# Fitting a nanobody to an ArsR-type helical surface

This site poses a problem of mixed chemistry: a binder has to cover a tryptophan, prolines and a valine while accommodating the charged and hydrogen-bonding side chains around them. The target is an HTH arsR-type domain-containing protein from Ktedonospora formicarum, and the binder is a nanobody. Structures and changes in binding are all computed, with nothing measured at the bench.

Target sequence: MDRAARQLKALADPVRLHLLQILAQVHGTLCVSEVVKRCTLTQPTISWHLRILREVGLVGVTKQGRYAYYHVKAETLAQVRHQLLLLEQETQRVLENPS

Starting nanobody: QVQLQESGGGVVGPGGSLRLACAFSGRTSGLYAMAWFRQTPGEERDFVAAIDLSDDDTSYGDFVEGRFTITRDNAKNTVNLQMNFLKPEDTADYYCAAFERLPGLEDKVYWGQGTQVTVSS

Co-folded model of the target and the binder:
């Protein structure tokens, strides 16, 4: 419950969704300076929002030298989707069995 | 415009403490977060700490390792950074930043003038 809520809060931001889309469309990983080239956001903004996404496990980080490289963690997205699916399924069960 | 004024920098020995303050004023109605960054000459600004203005949720750079605490004082319109167990590697100019959301998935970052922290043995 708490983990899913923190993950949903992290997703509830148009900048963070945009960053996830940028990362998801690349084969491999990107560092912050490469992400800057793909959007209109500033480096401090990107760094801060990527940190938020990392803290809830929506992105992973690999360090090479002094650079941190980010990628979307698809398994975390699937966990969030599954929680929403369970809620949808419970709602459908109640609708199919009116009192 | 948002105006930011840092204070509290200085010289301290290793293991010492400093408390930085950032007073913010002017047009604040679009701000969603405040942060501290630091910079050494010739390098890009490194993320130190941030606080979300809606719920006071906080985030820290990896190098902080539990030594710094960001807090907000709404009555004084300040954001503070308590820095403990300072190391020579923490020597830098420390900058307060304010983040404003703009249309079109753009953010604007407002910067203070910076305050120098020097940790020397």
């Amino acid at each position: 419950m708490d983990r899913a809520a923190r993950q949903l809060k992290a997703l509830a931001d148009p900048v963070r969704l945009h960053l996830l889309q940028i990362l998801a469309q690349v084969h491999g990983t990107l560092c912050v300076s490469e992400v800057v080239k793909r959007c209109t956001l500033t480096q401090p903004t990107i760094s801060w929002h990527l940190r938020i996404l990392r803290e809830v496990g929506l992105v992973g980080v690999t360090k090479q030298g002094r650079y941190a490289y980010y990628h979307v963690k698809a398994e975390t997205l699937a966990q969030v989707r599954h929680q929403l699916l369970l809620l949808e399924q419970e709602t459908q069960r109640v609708l199919e069995n009116p009192s | 415009q948002v105006q930011l004024q840092e204070s509290g920098g200085g010289v301290v020995g290793p293991g010492g403490s400093l408390r930085l303050a950032c007073a913010f004023s002017g047009r604040t109605s679009g701000l969603y977060a405040m942060a501290w960054f630091r910079q050494t000459p010739g390098e890009e600004r490194d993320f130190v700490a941030a606080i979300d203005l809606s719920d006071d949720d906080t985030s820290y750079g990896d190098f902080v390792e539990g030594r710094f605490t960001i807090t907000r004082d709404n009555a004084k319109n300040t954001v503070n950074l308590q820095m403990n167990f300072l190391k020579p590697e923490d020597t830098a100019d420390y900058y307060c930043a304010a983040f404003e959301r703009l249309p079109g998935l753009e953010d604007k970052v407002y910067w203070g003038q910076g305050t120098q922290v020097t940790v020397s043995s």

Numbering is sequential along each chain and follows no antibody scheme. Every swap is in the binder, and each variant is compared with the current lead, initially the starting design.

## The surface around the target's W48

The first variant pairs Y32R with E106S, and the predicted result is a large gain in binding. In CDR1, Y32 hydrogen-bonds to the target's H49. Arginine instead forms a salt bridge with D13 and packs against W48, despite the like charge of R16 nearby. CDR3 position 106 only grazes the target either way, and the binder's S59 loses its hydrogen bond to E55. The new salt bridge is the likelier cause, though neither swap is isolated. Both carry forward.

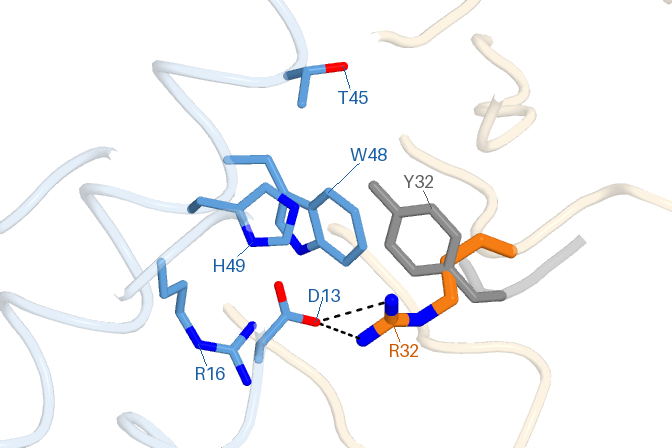
Y32R beside the target's D13, R16, W48 and H49, with the old side chain gray, the new one orange and target residues blue. Dashes in these pictures mark polar contacts in a single prediction; a bond that most other predictions lack is treated as absent in the text.

The predicted outcome of F99W is a loss. Both rings at this CDR3 position pack against the target's P44, T45 and W48. With tryptophan, however, the binder's R32 and F47 lose their packing on W48, and its Y60 loses a backbone hydrogen bond to R51. The larger ring probably pushes the surfaces out of register.

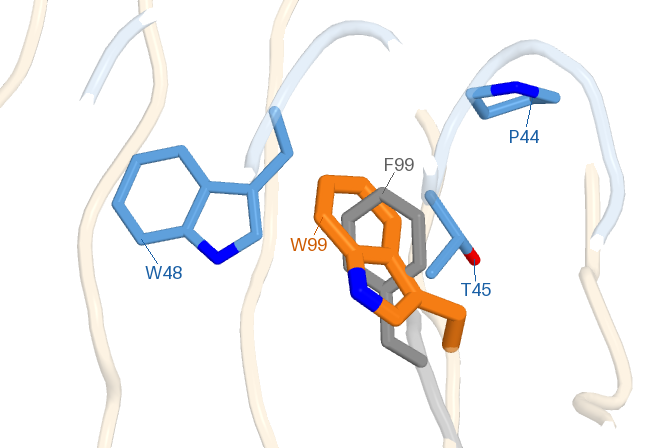
F99W with the target's P44, T45 and W48.

## CDR3 along the target's T40 to T45

What D107I does in the prediction is reduce binding sharply. In the current lead, D107 hydrogen-bonds to the target's T42, through both backbone and side chain, and to T45. An isoleucine side chain can make none of these bonds and apparently offers nothing in exchange. No reliable pose emerges, so this remains an inference.

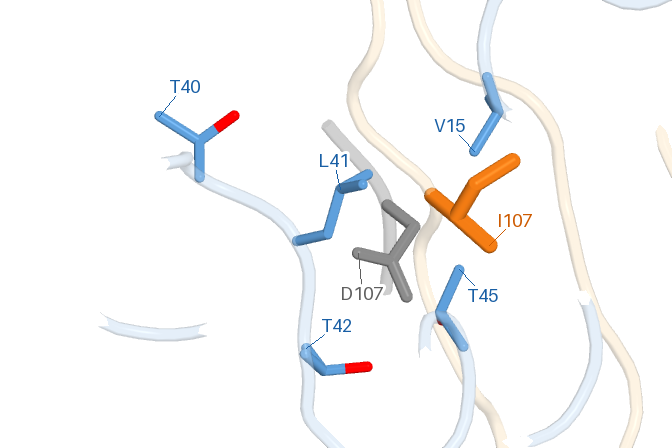
D107I near the target's L41, T42 and T45.

As for S106T, the binder is predicted to bind about as well as before. Serine and threonine both just brush the target's T40 and L41, so the added methyl seems to have little to work with. Serine stays.

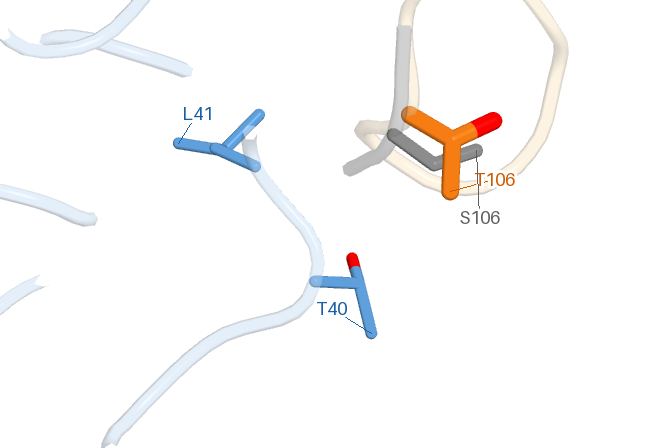
S106T beside the target's T40 and L41.

With T58H and V109P together, computed binding falls below that of the current lead. CDR2 position 58 hardly reaches the target's E55 with either residue. V109 packs on the target's P44, whereas proline only skims T42 and T45, and the binder's L105 loses its packing on V15. Proline's constrained backbone may reshape CDR3, though T58H could contribute.

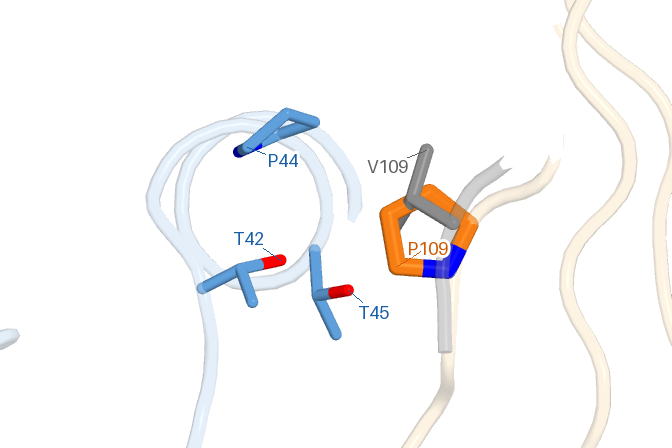
V109P with the target's T42, P44 and T45.

The outcome of S106H is essentially no change in predicted binding. Histidine makes only glancing contact with the target's T40, and the binder's R101 gains packing on V15 without evident benefit. Position 106 looks peripheral, and the current lead keeps serine.

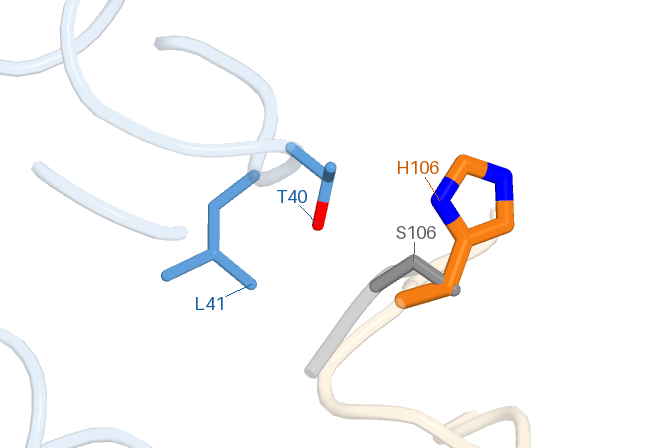
S106H beside the target's T40 and L41.

## CDR2 and CDR3 across the site

What S59R and V109L do together is cut predicted binding severely, leaving no dependable pose. In the current lead, S59 sits lightly against the target's W48, R51, I52 and E55. Arginine might pair with E55, but it also brings bulk and positive charge toward R51. Leucine could separately disturb the fit of position 109 on P44, so the blame cannot be assigned.

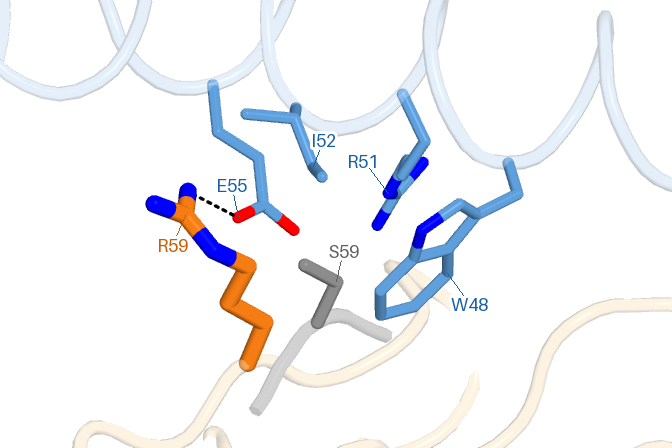
S59R near the target's W48, R51, I52 and E55.

As for D57E with D107H, the binder ends up far worse in the prediction, with no trustworthy placement. D57 in CDR2 forms a salt bridge with the target's K9, and glutamate keeps the charge but extends its reach. Histidine replaces the carboxylate that holds the target's T42 and T45. Either swap could upset the geometry of a polar contact.

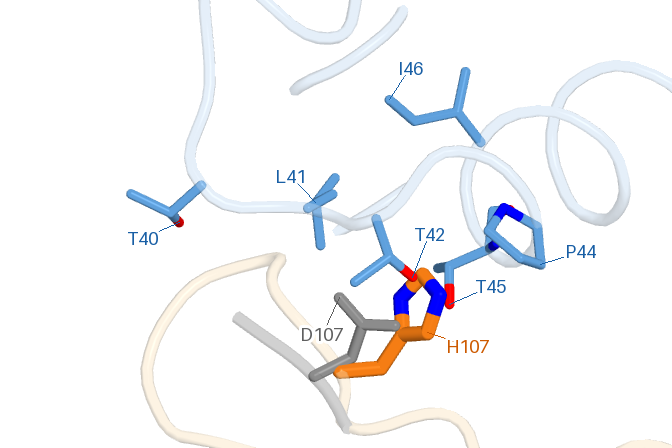
D107H, laid onto the earlier design's pose, near the target's T42, P44 and T45.

For L105V with V109I, the computed result is weaker binding. L105 packs on the target's P14, V15 and H18, and its backbone hydrogen-bonds to T40. The shorter valine retains only V15 and H18. I109 still packs on P44, and the binder's D107 gains a hydrogen bond to H49. Lost reach at 105 is a plausible explanation, although the swaps are not separated.

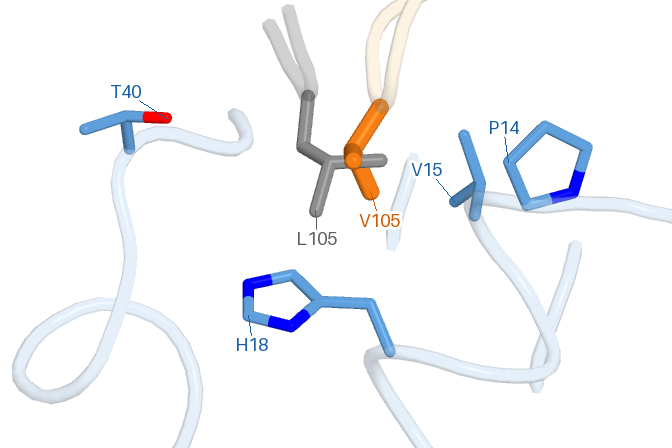
L105V with the target's P14, V15, H18 and T40.

## CDR3 and CDR1 facing the target's T45 and W48

The predicted outcome of F99Y is a large loss, and the complex can no longer be modelled with confidence. Tyrosine adds just a hydroxyl to the ring that packs against the target's P44, T45 and W48. Together with the tryptophan result, this suggests a tight space, perhaps with no partner for a buried polar group.

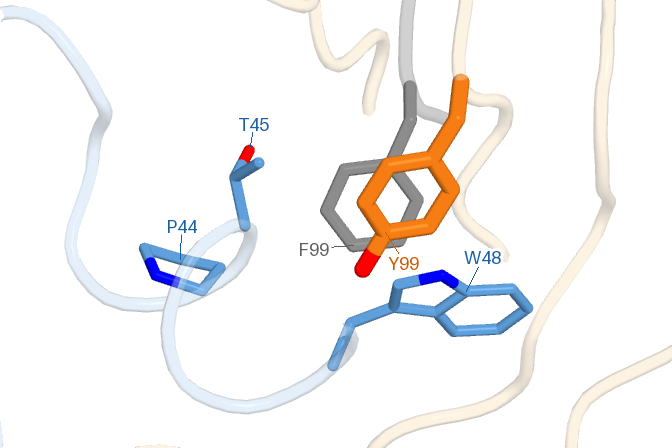
F99Y with the target's P44, T45 and W48.

What D107Y does is boost predicted binding, and it joins the current lead. The aspartate's hydrogen bonds to the target's T42 and T45 give way to ring packing on T45 and W48. The binder's R45 gains a backbone hydrogen bond to Q43, while its R32 loses packing on W48 and its L105 loses the bond to T40. The carboxylate is therefore replaceable, perhaps because tyrosine reaches farther than isoleucine or histidine and covers enough surface to compensate.

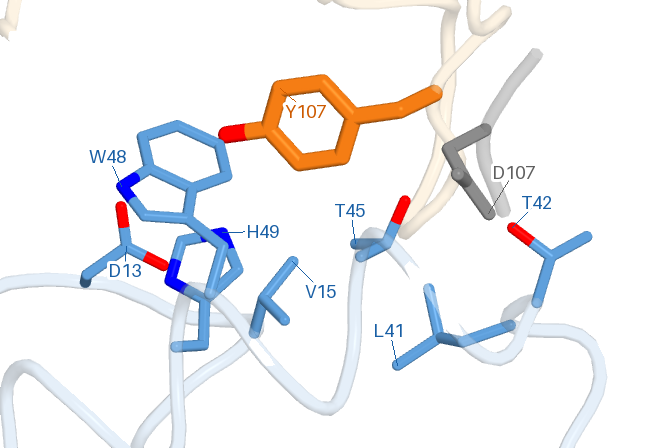
D107Y among the target's L41, T42, T45, W48 and H49.

As for A33Y, the binder is expected to bind far worse, and no convincing pose is found. The methyl of A33, in CDR1, already packs against the target's W48. A whole aromatic ring probably has nowhere to go.

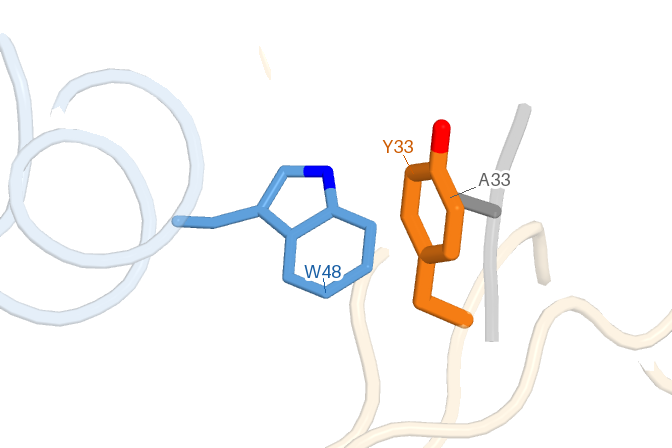
A33Y beside the target's W48.

When L105V is combined with Y107F, predicted binding drops steeply and the pose becomes uncertain. Valine shortens the side chain covering the target's P14, V15 and H18, and phenylalanine removes the hydroxyl from the ring on T45 and W48. The earlier variant with L105V suffers less, which hints that the hydroxyl matters, but the two backgrounds differ.

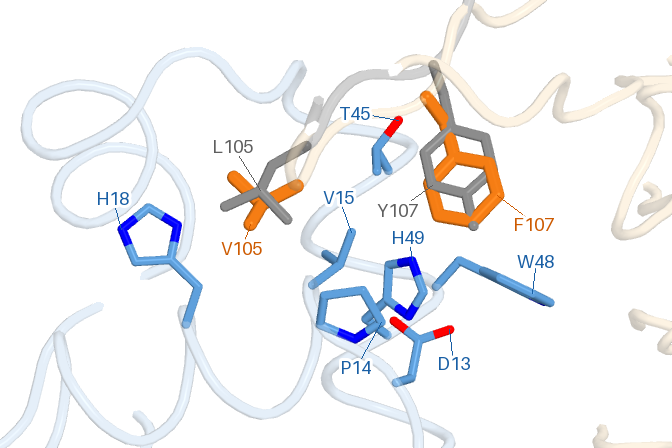
L105V and Y107F with the target's P14, V15, H18, T45 and W48.

The outcome of M34V with F99L is a predicted improvement, and both swaps enter the current lead. Position 34 makes no steady target contact with either residue. Leucine at 99 gives up the target's P44 and T45 but keeps W48. Around it, the binder's R32 and D52 gain packing on W48, and its Y107 gains a hydrogen bond to H49. A smaller residue at 99 may let its neighbours close in, though M34V could help indirectly.

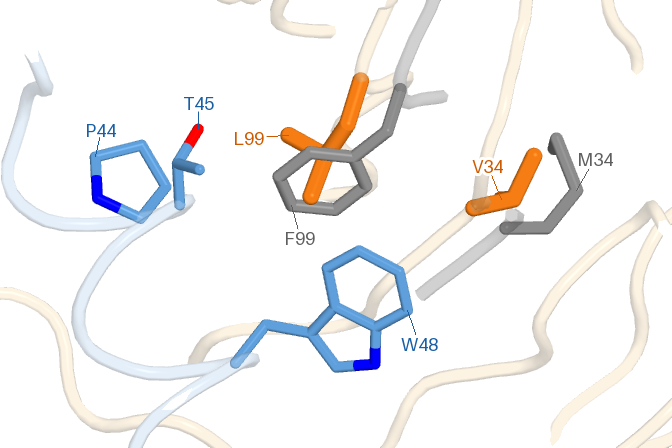
F99L and M34V with the target's P44, T45 and W48.

## CDR2 and the target's K9 to H18

What A50Q and S59V do is greatly weaken predicted binding, with no credible pose remaining. In the current lead, A50 packs directly on the target's W48, and S59 lies at that residue's edge. A long polar glutamine or a branched valine could crowd this area, and the pair does not reveal which.

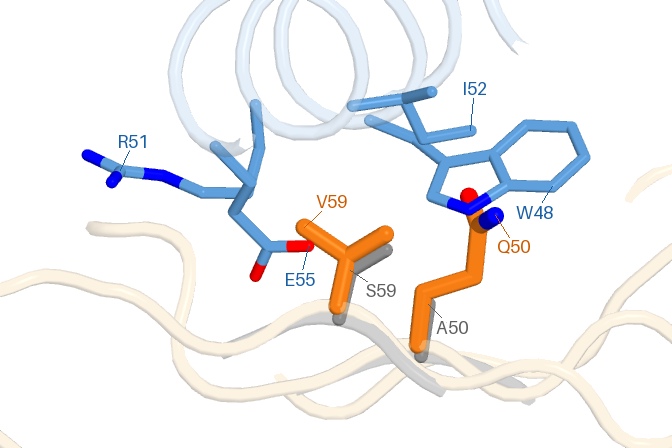
A50Q and S59V, laid onto the earlier design's pose, near the target's W48, R51, I52 and E55.

As for D55Q with L105Q, the binder fares far worse in the calculation and has no well-defined placement. D55Q removes a charge paired with the target's K9, while L105Q puts a polar amide where leucine covers P14, V15 and H18. Either could account for the loss.

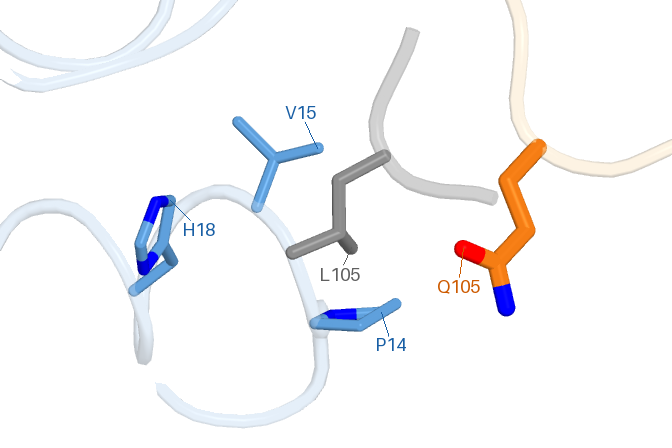
L105Q, laid onto the earlier design's pose, beside the target's P14, V15 and H18.

## What this target wants

The best design overall carries Y32R, M34V, F99L, E106S and D107Y. It is predicted to bind far better than the start, with a moderately confident interface.

Final nanobody: QVQLQESGGGVVGPGGSLRLACAFSGRTSGLRAVAWFRQTPGEERDFVAAIDLSDDDTSYGDFVEGRFTITRDNAKNTVNLQMNFLKPEDTADYYCAALERLPGLSYKVYWGQGTQVTVSS

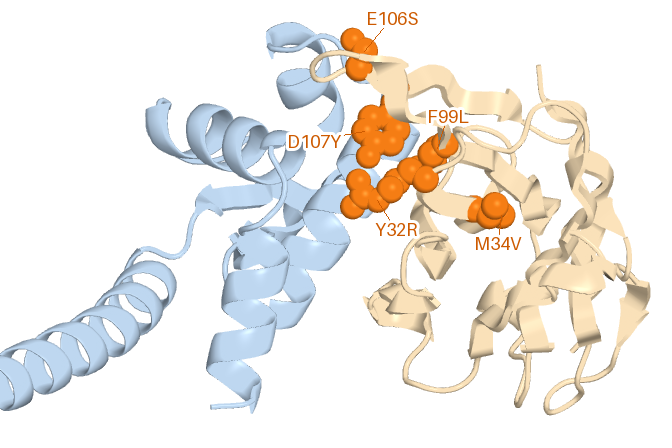
The whole final complex, with the target pale blue, the binder pale orange and side chains that differ from the start as orange spheres.

The predictions favor a close fit around the target's W48: alanine at binder positions 33 and 50, leucine at 99 (tested only alongside V34), and tyrosine at 107, which also bonds to H49. Arginine at 32 touches W48 and pairs with D13. Farther out, the favored binder keeps leucine at 105 for the target's P14, V15 and H18, and valine at 109 for P44. Its framework contributes F37 and W111 against P44, and F47 against W48 and R51. The target's basic residues meet aspartates, with binder D55 and D57 on K9, and D62 on R51 and R54.

Position 106 tolerates serine, threonine or histidine. The predictions argue against tyrosine at 33, tyrosine or tryptophan at 99, and isoleucine at 107. On the weaker evidence of paired swaps, they also discourage enlarging 50 or 59, shortening 105 or making it polar, replacing V109, removing the hydroxyl at 107, and altering the aspartates facing the target's K9.